A phenylalanine on an exposed strand marks this binding site on the cold-shock protein of Ideonella sakaiensis, with a tyrosine and several arginines around it. The binder is a nanobody.

Target sequence: MTMPSDRLVANELQQGTVARLNPGAGFGYVRDAEGRHSYIFVIGRALKHSQARTLTVGKAVRFRVSGQGRVDELVVA

Starting nanobody: QVQLVESGGGLVQAGGSLRLSCAASGFTSSNYIFYWYRQAPGKEREWVAAIFGGEGIIRYADSVKGRFTISRDNAKNTVYLQMNSLKPEDTAVYYCNVDIPSSGSDLEEYWGQGTQVTVSA

In silico complex, binder last:
């Protein structure tokens, strides 16, 4: 994901929803609030395995995308 | 248009090996997660293995760990499942699957037609 050169919001968690989830494989997608992009997240990297048990498709989350366009933090409400 | 075509299934005796292939076409990005699933008659489809090529991450279901190996050949746009030490409980139709972003944030699920694996005792 290419972001503007202005990285003023790089450390801020943004709103999203879980769009796909395979808990056995440990992968999912989160959709941003504007519905413009979906990003891959990895359970055990972006969030702990214990938090992953509460995830379902459609769940509201907050997340941060790294400069490489990957989710590096995901927080479940 | 995205297509996934599985091949390599067949009849094999317990303890034998097969290599499945999933040939992908119709998409131009390399940063997707490919899955192998299987479904035995009368059972729910279950996840078997996954590969995320962009991060080099590979995962297996516990029932196949140490016996199955997933791999990807980027030049051929093909994902493989090497199945060794096959057991009768591995009998199933095997499917490959990928989720691809289409327009906006929508994700399109693509599945192959499946390839039958039958392991005789």
């Amino acid at each position: 994901m290419t972001m503007p050169s202005d990285r003023l919001v790089a450390n801020e968690l943004q709103q999203g929803t879980v769009a796909r989830l395979n808990p056995g494989a440990g992968f999912g997608y989160v959709r941003d609030a504007e519905g413009r992009h979906s990003y891959i997240f990895v359970i055990g990297r972006a969030l702990k395995h214990s938090q992953a048990r509460t995830l379902t498709v459609g769940k509201a989350v907050r997340f941060r995308v790294s400069g490489q366009g990957r989710v590096d933090e995901l927080v479940v409400a | 248009q995205v297509q996934l075509v599985e091949s390599g299934g067949g009849l094999v005796q317990a303890g034998g090996s097969l290599r499945l292939s999933c040939a992908a076409s119709g998409f131009t990005s390399s940063n997707y997660i490919f899955y192998w699933y299987r479904q035995a008659p009368g059972k729910e489809r279950e996840w078997v293995a996954a590969i995320f090529g962009g991060e080099g991450i590979i995962r297996y279901a516990d029932s196949v760990k140490g016996r199955f190996t997933i791999s990807r050949d980027n030049a051929k746009n093909t994902v493989y499942l090497q199945m060794n030490s096959l057991k009768p409980e591995d009998t199933a139709v095997y499917y490959c699957n990928v989720d691809i972003p289409s327009s906006g944030s929508d994700l399109e699920e693509y599945w192959g037609q499946g390839t039958q694996v039958t392991v005789s005792a």

Numbering runs sequentially along each chain, which makes that phenylalanine the target's Phe27. Every change is made in the binder, on the best design so far, called the current lead, and judged against it. All structures and binding effects here are computed and would need experiments to confirm them.

Problem: Judge the variant with proline in place of Ala50, glutamine in place of Glu55 and arginine in place of Leu107: does predicted binding drop?

Solution: Yes, it drops sharply, and no reliable complex emerges. In the current lead, Ala50 rests on target Phe27, Glu55 pairs with target Arg70, and Leu107 lies against target Arg20, Tyr29 and Ser38. A lost salt bridge, a distorted strand or repulsion between arginines could each contribute.

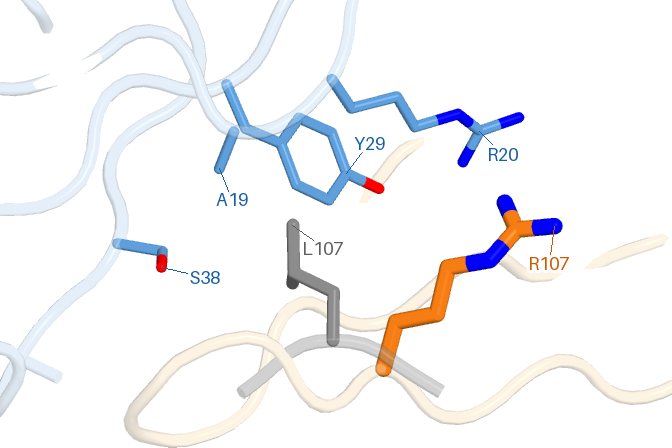
Arginine in place of Leu107 near target Arg20, Tyr29 and Ser38, with the old side chain gray, the new one orange and the target blue. Only one of the repeated predictions is pictured each time, with dashes for its possible hydrogen bonds; the text counts only contacts that most of the models share.

Problem: Does tryptophan in place of Ile57 make this a weaker binder?

Solution: Yes, it is predicted to be weaker. Both side chains reach from CDR2 to target Phe27, Val42 and Arg45, so the contacts alone do not explain the loss.

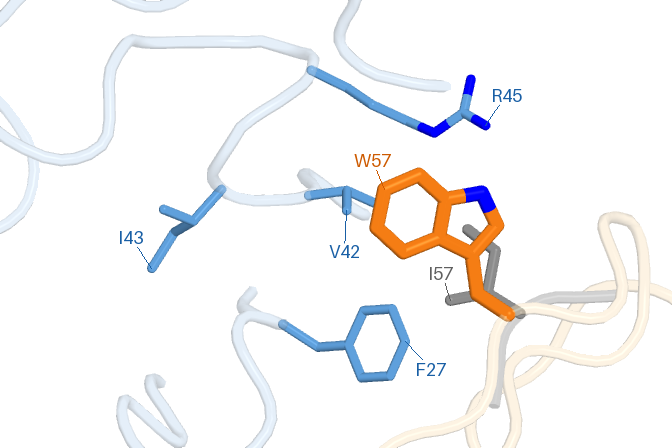
Tryptophan in place of Ile57, beside target Phe27, Val42 and Arg45.

Problem: How would glutamate in place of Ile33, alanine in place of Ser105 and threonine in place of Glu108 alter the interaction?

Solution: They are predicted to weaken it greatly, leaving the binder's placement uncertain. Ile33 covers target Phe27 and Ile40, Ser105 hydrogen-bonds to target Arg31, and Glu108 has no steady partner. Putting charge on a hydrophobic patch is a plausible cause, though not an isolated one.

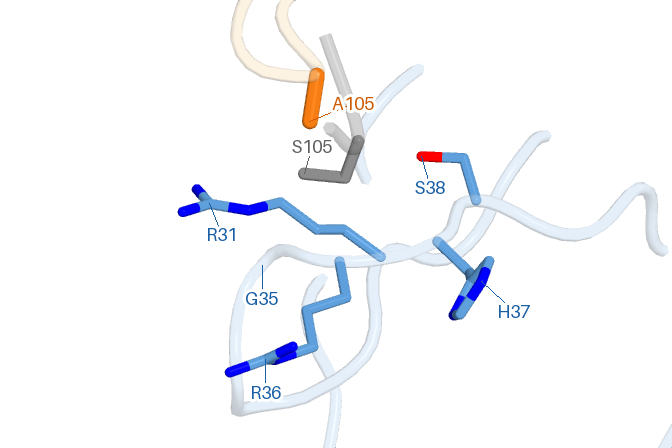
Alanine in place of Ser105, overlaid on the earlier pose near target Arg31, Gly35 and His37.

Problem: Classify the effect on binding of histidine in place of Tyr35, phenylalanine in place of Ala50 and serine in place of Phe52: increased, decreased or unchanged?

Solution: Greatly decreased in the prediction, with no dependable binding geometry. Tyr35 ordinarily meets target Asn22, while Ala50 and Phe52 both touch target Phe27. Together, the changes may crowd one side of that ring and uncover another.

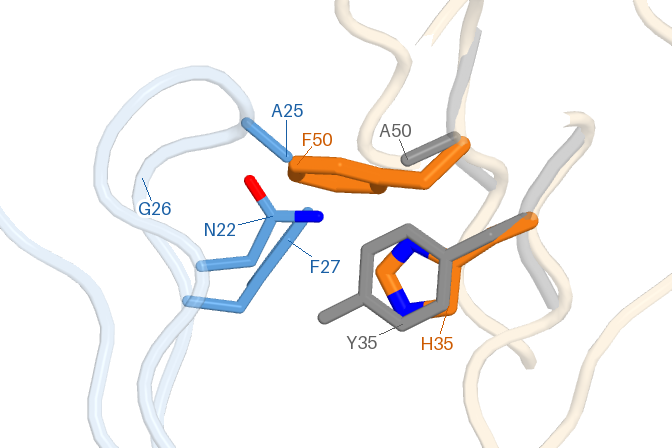
Histidine in place of Tyr35 and phenylalanine in place of Ala50, overlaid on the earlier pose near target Asn22 and Phe27.

Problem: Would you expect serine in place of Tyr35 to loosen the binder's hold?

Solution: Yes, the modelled hold loosens. Serine, apparently too short, loses target Asn22 and only grazes target Phe27. Binder Pro101 gains contact with target Tyr29, but Phe52 and Ile57 come away from target Phe27 and Val42, respectively.

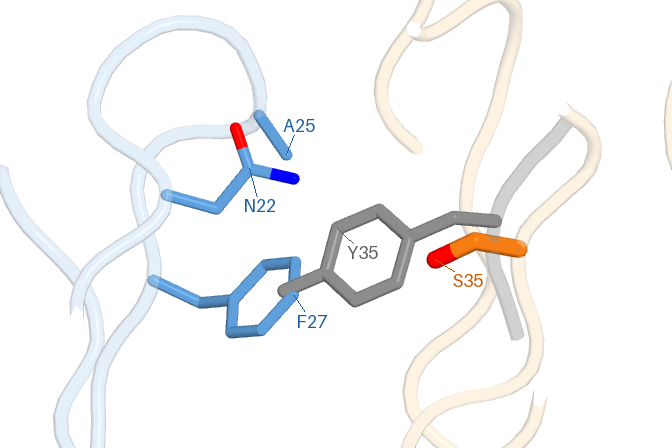
Serine in place of Tyr35, near target Asn22 and Phe27.

Problem: Is phenylalanine in place of Ser105 neutral for binding?

Solution: Yes, it is predicted to be about neutral, and is not kept. This CDR3 position trades its hydrogen bonds for packing against target Gly35 and Arg36. Binder Asp106 gains a salt bridge to target Arg31, which may compensate.

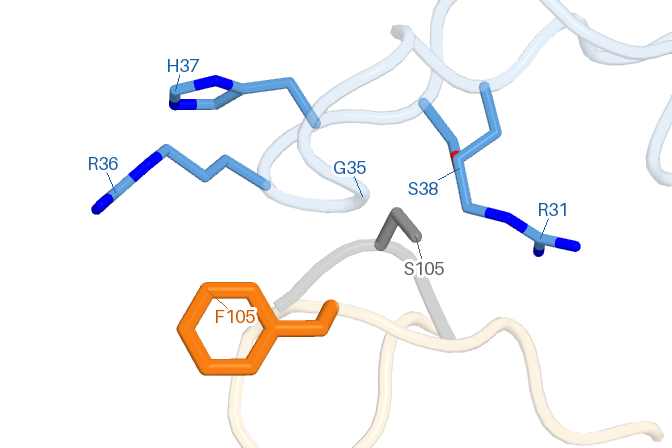
Phenylalanine in place of Ser105, near target Arg31, Gly35 and Arg36.

Problem: Judge the variant with aspartate in place of Gly104: does predicted binding drop?

Solution: No, it holds roughly steady, and the current lead stays. Either residue only brushes target Gly35. Binder Ser105 loses its backbone-to-backbone hydrogen bond with that glycine at little apparent cost.

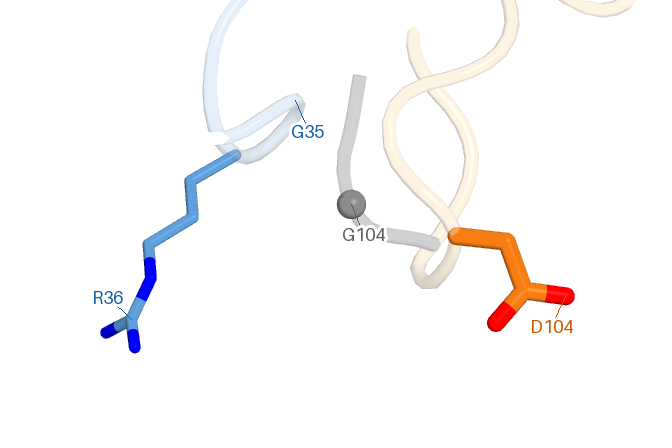
Aspartate in place of Gly104, near target Gly35 and Arg36.

Problem: Does arginine in place of Tyr35 make this a weaker binder?

Solution: Yes, much weaker by computation, with no convincing docked arrangement. The ring that lies against target Asn22 gives way to a flexible, charged chain, probably hard to accommodate within the interface.

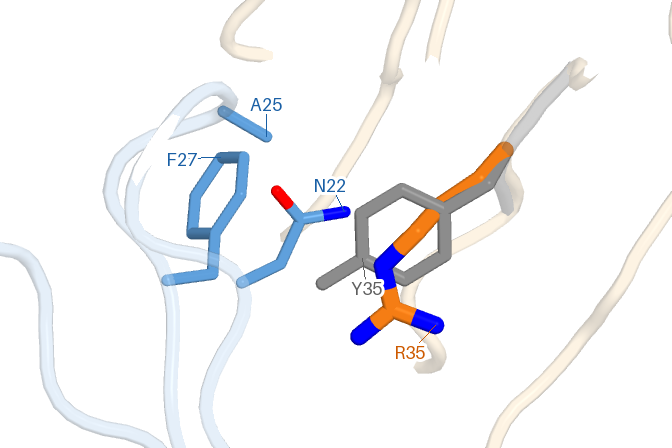
Arginine in place of Tyr35, overlaid on the earlier pose near target Asn22 and Phe27.

Problem: How would tyrosine in place of Arg59 alter the interaction?

Solution: It is predicted to weaken it severely, and the complex becomes uncertain. Arg59 in CDR2 stretches along target Ala25 and Phe27, a fit that a rigid ring may be unable to copy.

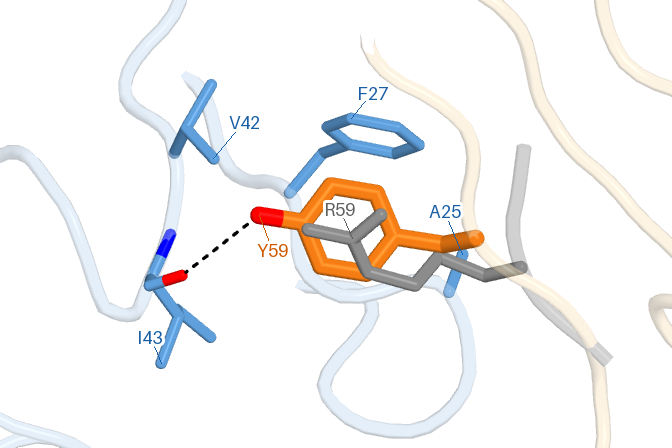
Tyrosine in place of Arg59, near target Ala25 and Phe27.

Problem: Classify the effect of glutamine in place of Glu108 on binding: increased, decreased or unchanged?

Solution: Essentially unchanged in the prediction, so Glu108 stays. The glutamate has no lasting target contact, and glutamine merely skims target Arg20. Binder Phe52 loses touch with target Arg70 without evident penalty.

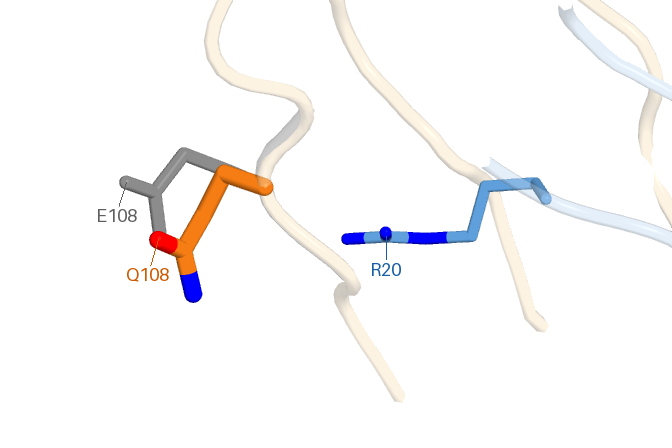
Glutamine in place of Glu108, near target Arg20.

Problem: Would you expect isoleucine in place of Phe52 to loosen the hold?

Solution: No, the predicted hold tightens, and this variant becomes the current lead. Isoleucine keeps target Phe27 and Ile40 covered while giving up target Arg70. Binder Ile33 gains a backbone hydrogen bond to target Tyr29, though Ser105 loses one to target Gly35. A smaller hydrophobic side chain may let CDR1 settle closer.

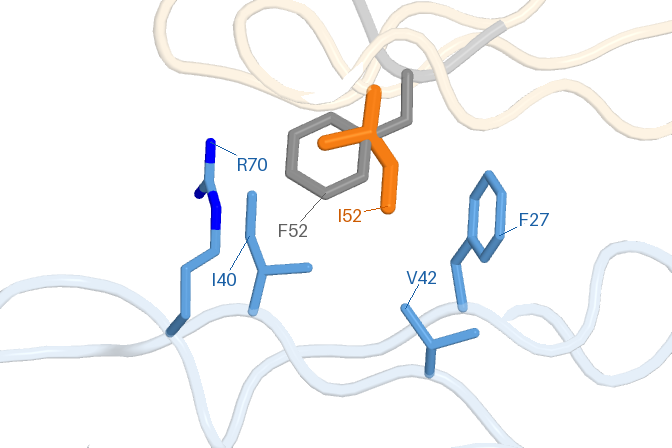
Isoleucine in place of Phe52, near target Phe27, Ile40 and Arg70.

Problem: Is tryptophan in place of Arg59 neutral for binding?

Solution: No, it is predicted to be highly detrimental, yielding no trustworthy complex. Despite the nearby positive charge of target Arg45, Arg59 lies against target Phe27 and hydrogen-bonds to the backbone of target Ala25. As with tyrosine, a ring seems a poor substitute.

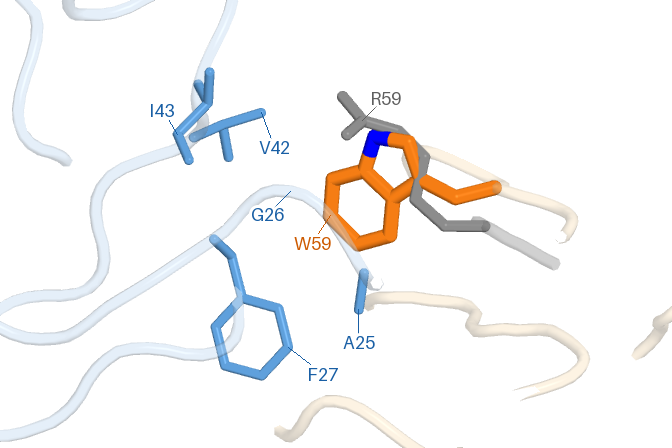
Tryptophan in place of Arg59, near target Ala25 and Phe27.

Problem: Judge the variant with asparagine in place of Gly104: does predicted binding drop?

Solution: No, it climbs, and Asn104 joins the current lead. Glycine grazes target Gly35 and Arg36, and asparagine only the former, so the contacts leave the gain unexplained.

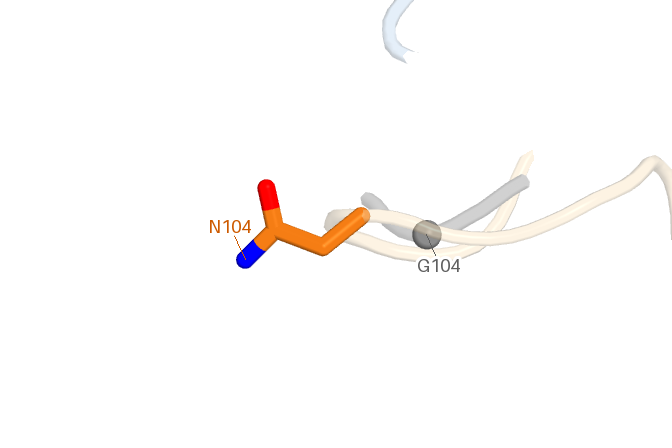
Asparagine in place of the binder's Gly104.

Problem: Does proline in place of Ile100 make this a weaker binder?

Solution: Yes, it is expected to be far weaker. Ile100 has no steady target partner, and proline scarcely reaches target Tyr29. Yet binder Leu107 loses its backbone hydrogen bond to target Arg20 and its packing against Tyr29, and binder Gly53 loses its bond to target Arg70. Proline's constrained backbone probably reshapes CDR3.

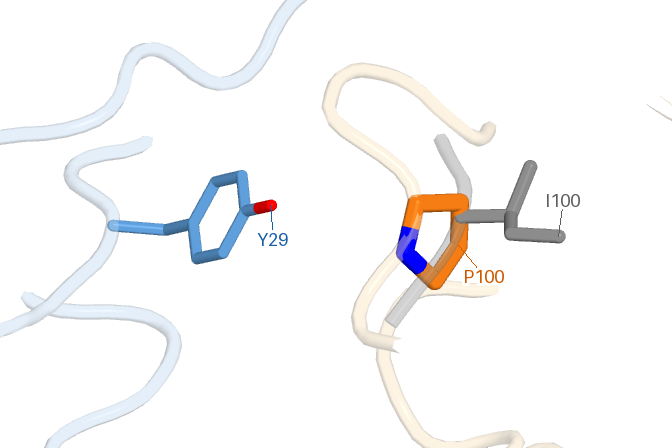
Proline in place of Ile100, near target Tyr29.

Problem: How would glycine in place of Ser105, asparagine in place of Asp106 and valine in place of Leu107 alter the interaction?

Solution: They are predicted to strengthen it, and all three enter the current lead. Ser105 and Asp106 make only glancing contact at this stage, whereas the Gly105 backbone hydrogen-bonds to target Ser38, and Asn106 and the Asn104 backbone bond to target Arg31. Val107 retains target Arg20 and Tyr29 but leaves Ser38. The new bonds may explain the gain, though no single change can be credited.

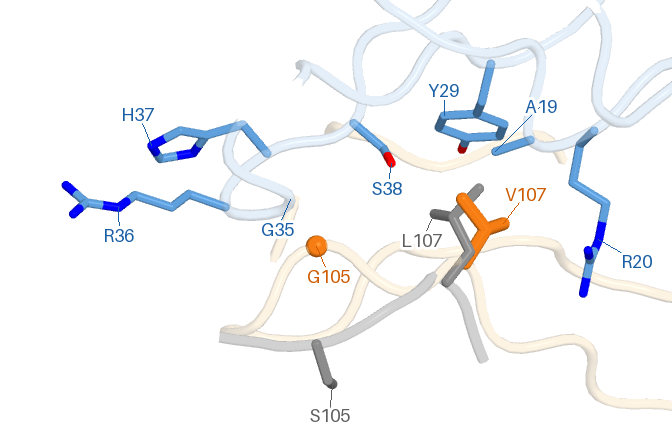
Valine in place of Leu107 and glycine in place of Ser105, near target Arg20, Tyr29 and Ser38.

Problem: Classify the effect of leucine in place of Ser103 on binding: increased, decreased or unchanged?

Solution: About unchanged by computation, so serine stays. Both residues only skirt target Arg36, which seems to give leucine little to pack against.

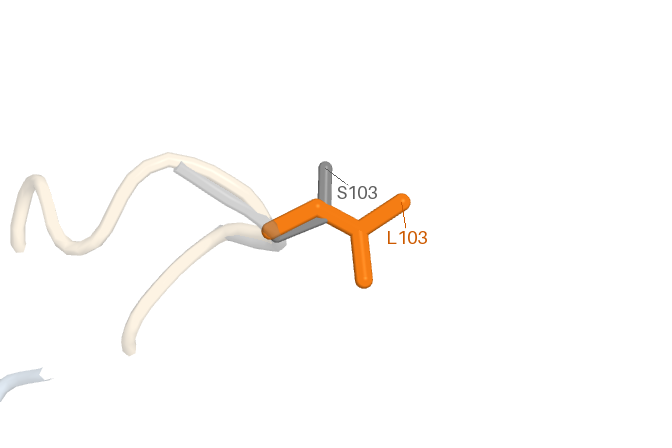
Leucine in place of the binder's Ser103.

Problem: Would you expect tryptophan in place of Gly54, tyrosine in place of Asp99 and threonine in place of Pro101 to loosen the hold?

Solution: Yes, the modelled hold loosens greatly, and the binder shifts. Tyr99 hydrogen-bonds to target Arg20 but lacks aspartate's salt bridge and its backbone bond to target Tyr29. Trp54 and Thr101 reach target Ile40, while Ile33, Ile52 and Ile57 lose their packing against target Tyr29, Ile40 and Phe27, respectively. The new contacts apparently cannot repay those displaced.

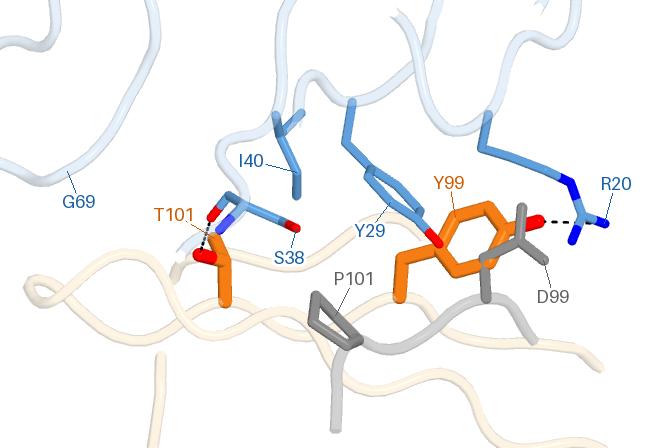
Tyrosine in place of Asp99 and threonine in place of Pro101, near target Arg20, Tyr29 and Ile40.

Problem: Are arginine in place of Tyr35, leucine in place of Ala50 and tryptophan in place of Ile57 together neutral for binding?

Solution: No, they are predicted to be very detrimental, with no credible bound structure. The original residues cover target Asn22, Phe27 and Arg45. Arg35 and Trp57 each lower predicted binding alone in earlier variants, so leucine's share is unknown.

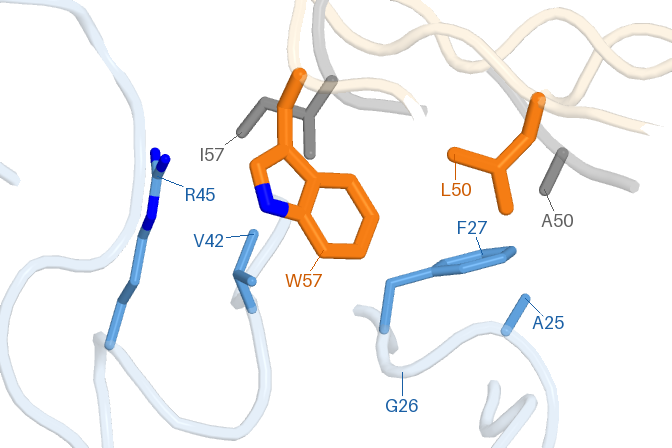
Tryptophan in place of Ile57 and leucine in place of Ala50, near target Phe27, Val42 and Arg45.

Problem: Judge the variant with leucine in place of Ile52, alanine in place of Pro101 and aspartate in place of Asn106: does predicted binding drop?

Solution: No, it holds about steady, and the current lead stands. Leu52 still covers target Phe27 and Ile40, Ala101 keeps target Tyr29 but not Ser38, and Asp106 turns the hydrogen bond to target Arg31 into a salt bridge. Each seems to do much the same job as its predecessor.

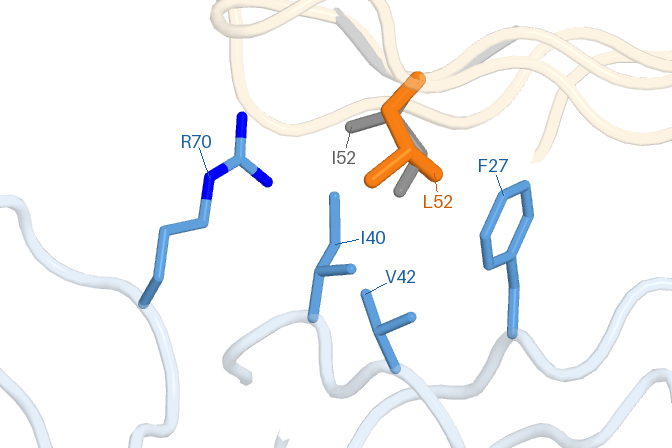
Leucine in place of Ile52, near target Phe27 and Ile40.

The best design carries Ile52, Asn104, Gly105, Asn106 and Val107. It is predicted to bind far better than the start, with moderate confidence in the modelled interface.

Final sequence: QVQLVESGGGLVQAGGSLRLSCAASGFTSSNYIFYWYRQAPGKEREWVAAIIGGEGIIRYADSVKGRFTISRDNAKNTVYLQMNSLKPEDTAVYYCNVDIPSSNGNVEEYWGQGTQVTVSA

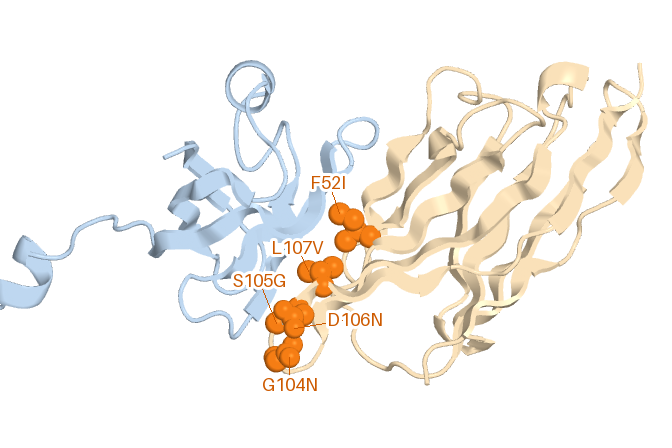
The final complex, with the target pale blue, the binder pale orange and the changed side chains as orange spheres.

The predictions favor a compact hydrophobic surface over target Phe27 and Ile40, supplied by binder Ile33, Ala50, Ile57 and isoleucine, or probably leucine, at position 52, although positions 33 and 50 are tested only in combinations. They also favor keeping binder Tyr35 against target Asn22 and the long, flexible Arg59 along target Ala25 and Phe27.

In CDR3, the favored design pairs acidic Asp99 with target Arg20, sets Pro101 and Val107 against target Tyr29, and offers hydrogen bonds from positions 104 to 106 to target Arg31 and Ser38. Binder positions 103 and 108 tolerate the single changes tried. The predictions discourage serine or arginine at binder position 35, tryptophan at 57, aromatic rings at 59 and proline at 100, where even a residue with no steady target contact appears to shape the binding loop.